Client: The target is a carrier domain-containing protein from the Terrabacteria group, possibly one domain of it: MLDEIIGLLRENVDELEDVTLDADTSLIASGYMDSYEVVTLLMKLEQAFSISIDLDDLSLEDFETPGRIVSMVEGKRGN

The starting design is a 72-residue minibinder: SIIEEIAELIEYLEEQFEKYQEEEELEEEELKLEKIKRLSSSSSRSSSNLEFILDMLKELARRVKRRIRARQ

The two are predicted to dock like this:
Amino acid sequence: MLDEIIGLLRENVDELEDVTLDADTSLIASGYMDSYEVVTLLMKLEQAFSISIDLDDLSLEDFETPGRIVSMVEGKRGN
Amino acid sequence: SIIEEIAELIEYLEEQFEKYQEEEELEEEELKLEKIKRLSSSSSRSSSNLEFILDMLKELARRVKRRIRARQ
């Protein structure tokens, strides 16, 4: 799943195209992602993993690193 | 107020999508507006959630305005 999340990030965030991404790479504090990319990523995550995400289930910190995103997605799938 | 800013941005975006109806360049932005509206209605109205929604709308509006200008 981590590789899938990293792929989605590279496809949807231009600034990450040439960045080495791992589970701990800072995405929000680094300035790579803003609210527009978060909306895009939410839509792609819901589509790719057949889940539904709302703001009461997450915070901006959940998008801070790819590892945090994986944890959030796995939590939604494990319903 | 933040609620008024949110309403103003949604109104602006809806006016642009109606004016440029069927414009292929704006289809993704329209879908993103609908996603933002669903997030707003499904989530509590805490100040952190409202600020998140406002940020999403501000960035969406910037992108829509840029695409309209590029078309002209």
């Amino acid at each position: 799943m981590l590789d899938e999340i990293i792929g989605l990030l590279r496809e949807n965030v231009d600034e990450l195209e040439d960045v080495t991404l791992d589970a701990d790479t800072s995405l929000i504090a680094s300035g790579y992602m803003d609210s527009y990319e978060v909306v895009t990523l939410l839509m792609k995550l819901e589509q790719a993993f057949s889940i539904s995400i709302d703001l009461d289930d997450l915070s901006l910190e959940d998008f801070e690193t790819p590892g945090r995103i994986v944890s959030m997605v796995e939590g939604k799938r494990g319903n | 107020s933040i609620i008024e800013e949110i309403a103003e941005l949604i109104e602006y975006l809806e006016e642009q999508f109606e004016k440029y109806q069927e414009e292929e360049e704006l289809e993704e932005e329209e879908l993103k507006l609908e996603k933002i509206k669903r997030l707003s209605s499904s989530s509590s109205r805490s100040s952190s959630n409202l600020e998140f929604i406002l940020d999403m709308l501000k960035e969406l509006a910037r992108r829509v305005k840029r695409r309209i200008r590029a078309r002209q």

How does it sit?

Consultant: Every structure and outcome here is computed, and none rests on binding measurements. The binder presents helices 2 and 3 and the loop between them. Its K32, K35 and I36 cover the target helix bearing Y36, V39 and M43, while its L39, S43, N49, F52 and I53 surround target L55. Farther along helix 3, binder M56 meets target S35 and V39, and binder E59, L60 and R63 lie against target Y36.

Client: What does K32H+N49I do, across helices 2 and 3?

Consultant: It is predicted to impair binding, so the start remains the incumbent, our best design so far. Binder K32 hydrogen-bonds to target Y36 and T40, and binder N49 to target D56. Histidine has less reach and isoleucine's side chain cannot hydrogen-bond, but the variant has no reliable placement, and neither mutation can be blamed alone.

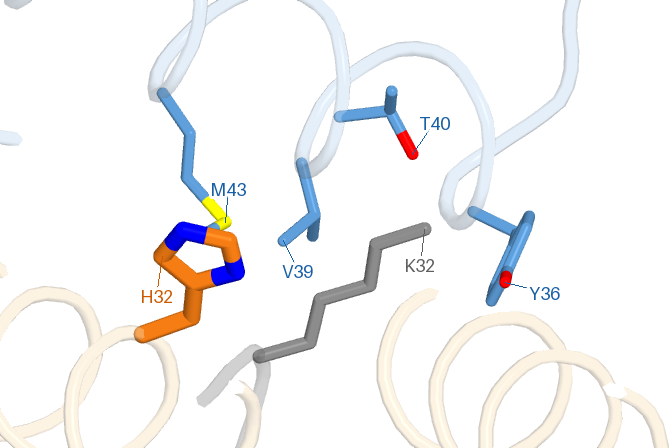
K32H laid onto the incumbent's pose, with the old side chain gray, the new one orange, and target Y36, V39, T40 and M43 blue. Here and below, any dashes link polar atoms that lie close in one sampled model; some don't hold up in repeat predictions, and the text doesn't count them.

Client: And E29D+N49S, in the same helices?

Consultant: The ranking hardly moves, and the incumbent stays. Binder D29 hydrogen-bonds to target Y36, which E29 only grazes, and binder R67 bonds there too. Binder S49 still touches target L55 but gives up the bond to target D56, while binder S43 loses hold of target L55. Gains and losses may cancel.

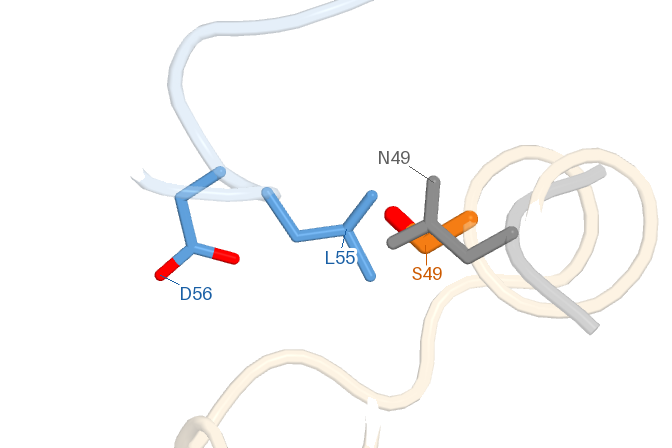
N49S beside target L55 and D56.

Client: What about swapping charges in helix 3 with E59R+R63E?

Consultant: Predicted affinity is about unchanged, so the swap is dropped. Binder R59 turns a like-charge encounter with target D34 into a salt bridge, but E63 forfeits R63's bridge to target E37. This looks like an even trade along an acidic patch.

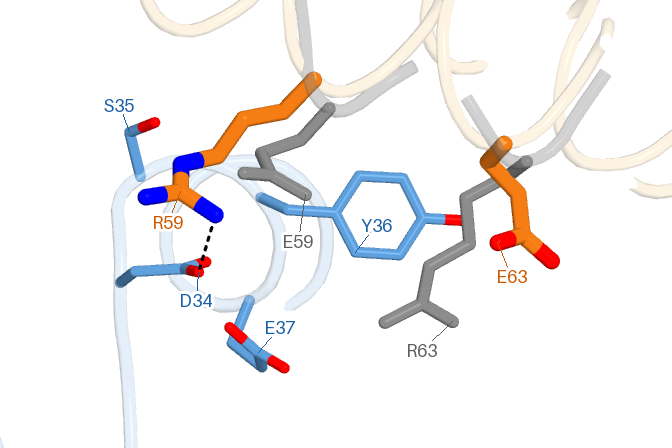
E59R+R63E with target D34, S35, Y36 and E37.

Client: How does S43Y fare, in the loop?

Consultant: It ranks far lower. Binder S43 nestles against target L55 and hydrogen-bonds to its backbone. The variant's position is uncertain, but a bulky ring probably cannot reproduce that close approach.

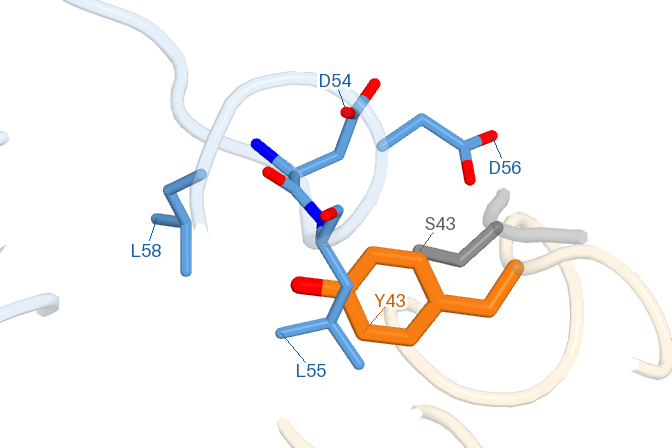
S43Y laid onto the incumbent's pose, near target D54, L55, D56 and L58.

Client: And E29Y, in helix 2?

Consultant: The modelled interface improves, making this the incumbent. Where binder E29 scarcely reaches target Y36, tyrosine rests against it. An aromatic ring plausibly offers that target ring a broader surface than a carboxylate does.

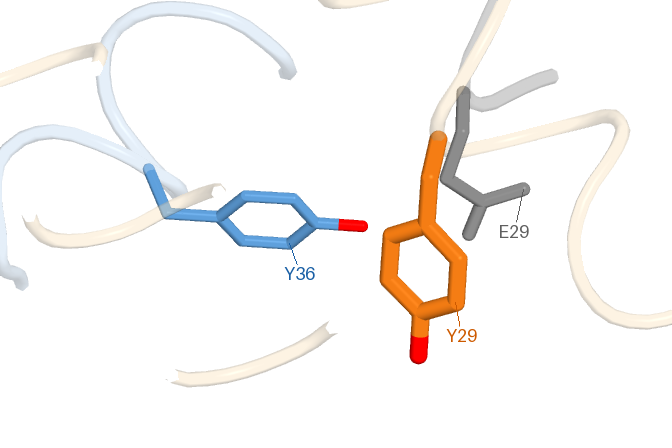
E29Y beside target Y36.

Client: What happens on adding E59Y+R62G in helix 3?

Consultant: That design is much less likely to bind, by the model. Binder E59 lies against target D34 and Y36, and binder R62 brushes target D34. No dependable pose shows what replaces these contacts. Glycine may loosen the helix or tyrosine may crowd the site; their effects cannot be separated.

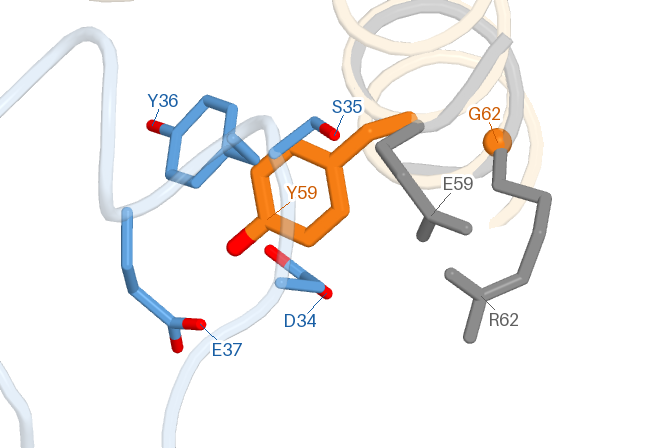
E59Y+R62G laid onto the incumbent's pose, with target D34, S35, Y36 and E37.

Client: What about N49T, early in helix 3?

Consultant: Predicted affinity falls sharply. Binder N49 touches target L55 while bonding to target D56, and the variant cannot be placed with confidence. Threonine is polar too, but it branches next to the backbone, which may suit this helical position poorly.

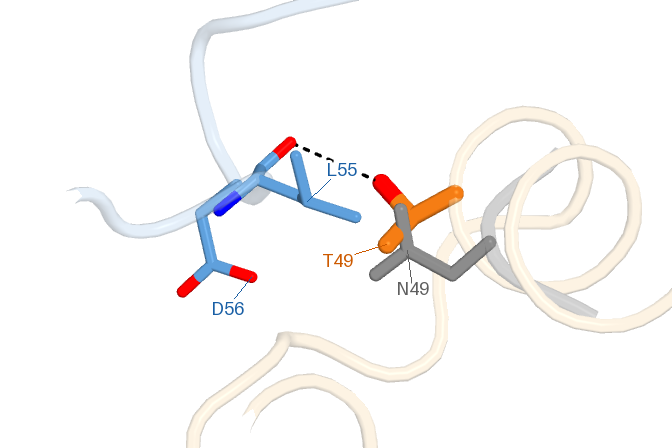
N49T near target L55 and D56.

Client: And S44K+S48K, in the loop and helix 3?

Consultant: The pair is predicted to improve binding and joins E29Y in the incumbent. Binder K44 keeps the backbone hydrogen bond to target D56 and exchanges serine's side-chain bond for packing. Binder K48 bonds to the backbone of target L55 and L58, where S48 has no lasting contact. Long, positive side chains plausibly suit this acidic loop, though neither earns the credit alone.

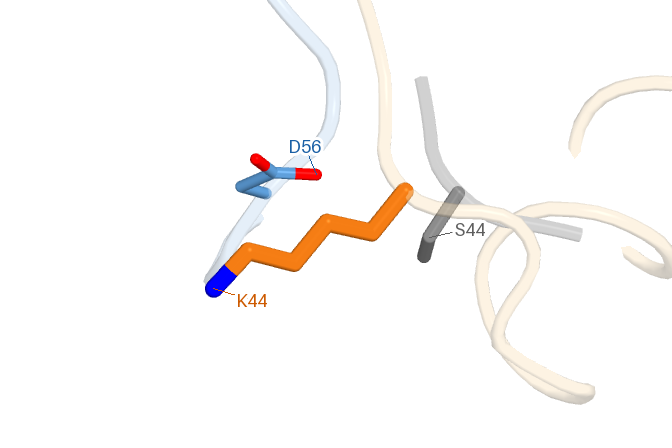
S44K beside target D56.

Client: How does N49V do on that background?

Consultant: It ranks far lower and is discarded. Valine's side chain cannot keep binder N49's hydrogen bond to target D56, and it branches like threonine. Since the serine design loses that bond without ranking lower, shape is the likelier problem, although there is no trustworthy pose to check.

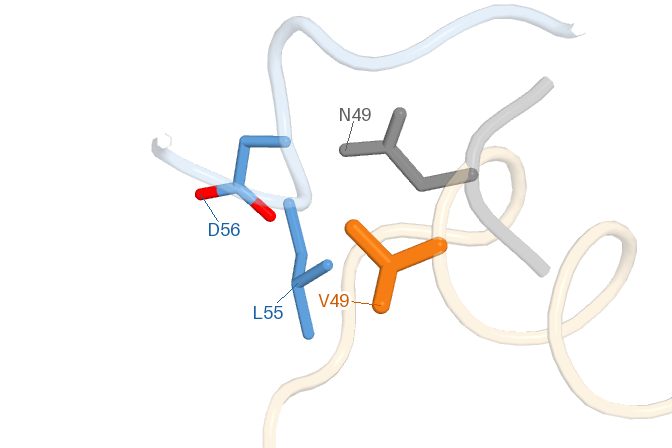
N49V with target L55 and D56.

Client: What does F52V do, in helix 3?

Consultant: The modelled interface deteriorates. Binder F52 spans target V38, L55, S59 and L60, whereas valine reaches only L55. Binder M56 picks up target S35, but that apparently cannot make up for leaving a largely hydrophobic patch underfilled.

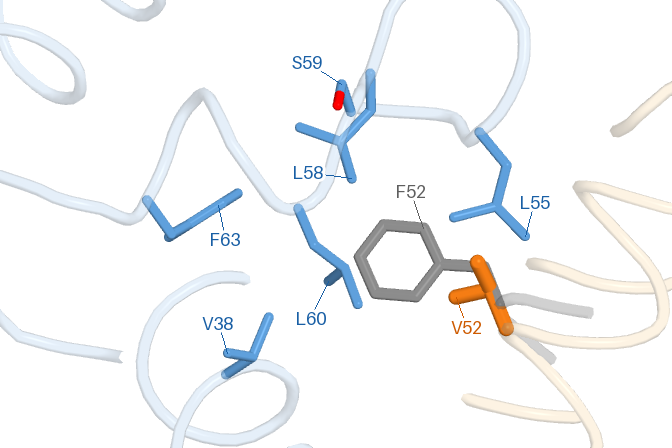
F52V among target V38, L55, L58, S59, L60 and F63.

Client: And K35Y, in helix 2?

Consultant: Predicted affinity rises, and the mutation enters the incumbent. Binder K35 touches target V39 and M43 and forms a salt bridge with target E46. Tyrosine lies against target L42, M43 and E46 and hydrogen-bonds to E46. Its ring seems to cover the nonpolar surface while its hydroxyl preserves a polar link.

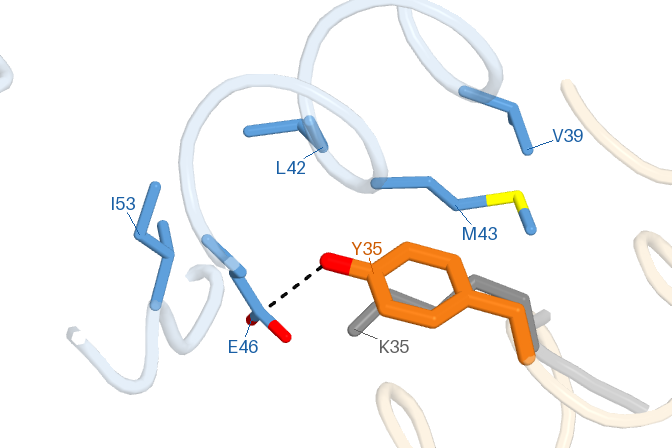
K35Y facing target V39, L42, M43 and E46.

Client: What about M56L, in helix 3?

Consultant: It is predicted to impair binding severely. Leucine retains methionine's contact with target V39 and adds target S35, but binder D55 loses its backbone hydrogen bond to that serine. Perhaps the forked side chain shifts the helix where flexible methionine fits easily.

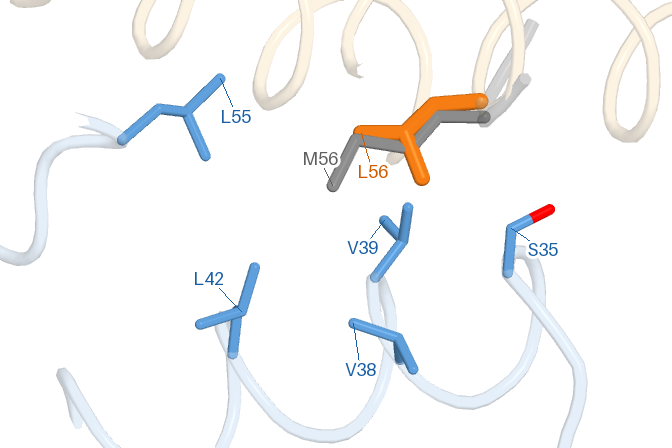
M56L near target S35, V38, V39 and L42.

Client: And Y35W, back in helix 2?

Consultant: This design ranks far below the incumbent, so tyrosine stays. Tryptophan keeps the contacts with target L42, M43 and E46, hydrogen bond included, and adds target V39, while binder F52 gains target L58. Binder D55 again loses its backbone bond to target S35, hinting at a shifted fit, but the contacts do not fully explain so large a drop.

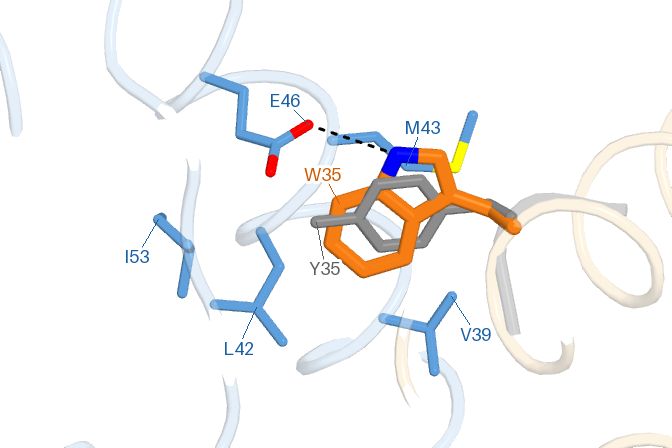
Y35W facing target V39, L42, M43 and E46.

Client: What comes of K32A+M56L?

Consultant: The modelled interface deteriorates greatly. Alanine loses binder K32's bonds to target Y36 and T40, while leucine touches target Y36 as well as V39. Neighbouring contacts rearrange: binder Y35 and F52 gain target V39, but binder I36 leaves it, and binder Y29 leaves target Y36. M56L alone already ranks far lower, so the cost of K32A is unclear.

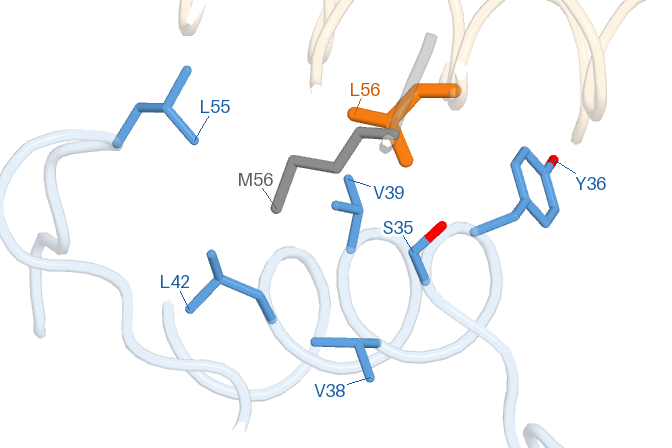
M56L within K32A+M56L, near target S35, Y36 and V39.

Client: How does N49T fare on the present incumbent?

Consultant: It is less likely to bind, by the model, and is set aside. Threonine keeps asparagine's contact with target L55 and bond to target D56, and binder F52 gains target L58. However, binder S43 loses its bond to target L55's backbone, and binder D55 its backbone bond to target S35. Branching may disturb the wider fit even when local contacts survive.

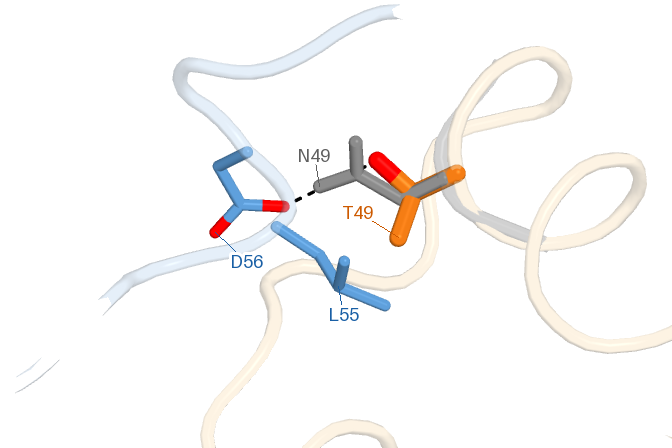
N49T on the updated incumbent, beside target L55 and D56.

Client: And E28N, in helix 2?

Consultant: It ranks about level, leaving the incumbent in place. Binder E28 only skims target Y36 and asparagine makes no persistent contact, so little seems to be at stake there.

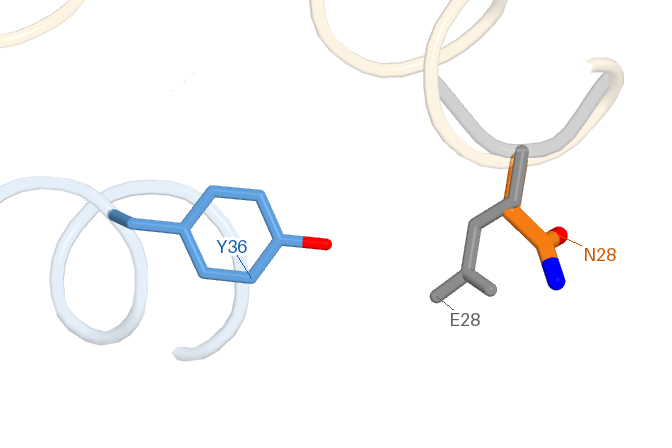
E28N near target Y36.

Client: Which design comes out best overall?

Consultant: The one carrying E29Y+K35Y+S44K+S48K, which ranks far higher than the start and has a confidently predicted interface: SIIEEIAELIEYLEEQFEKYQEEEELEEYELKLEYIKRLSSSSKRSSKNLEFILDMLKELARRVKRRIRARQ

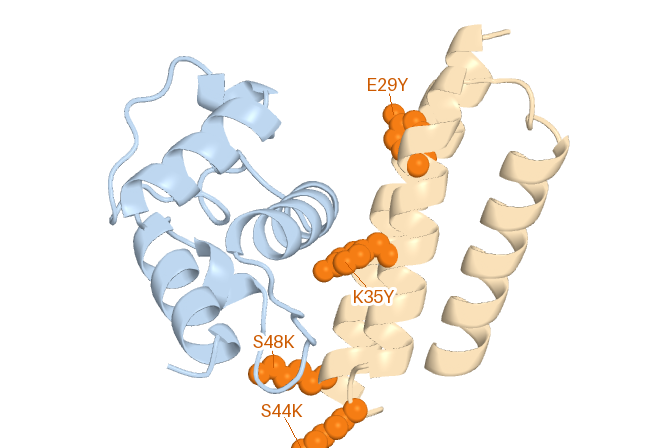
The final complex, with the target pale blue, the binder pale orange and the side chains of E29Y+K35Y+S44K+S48K as orange spheres.

Client: So what does this target want from a binder?

Consultant: The predictions favor a hydrophobic centre edged with hydrogen bonds. Binder L39, F52 and I53 enclose target L55, with the large ring at 52 extending to target L60, while binder I36 and a flexible M56 cover target V39. Tyrosine suits binder position 29, against target Y36, and position 35, across target L42, M43 and E46.

Around that centre, they favor keeping binder K32 bonded to target Y36 and T40, a small S43 against target L55, N49 bonded to target D56, D55 to target S35, and R63 paired with target D34 and E37. Lysines at binder 44 and 48 are favored as a pair, though K48's bonds do not persist in the final model.

They argue against branching next to the backbone at binder 49, bulk at 43, a small side chain at 52, leucine at 56 and tryptophan at 35. An added contact is not enough by itself: several lower-ranked designs gain packing while losing backbone hydrogen bonds elsewhere.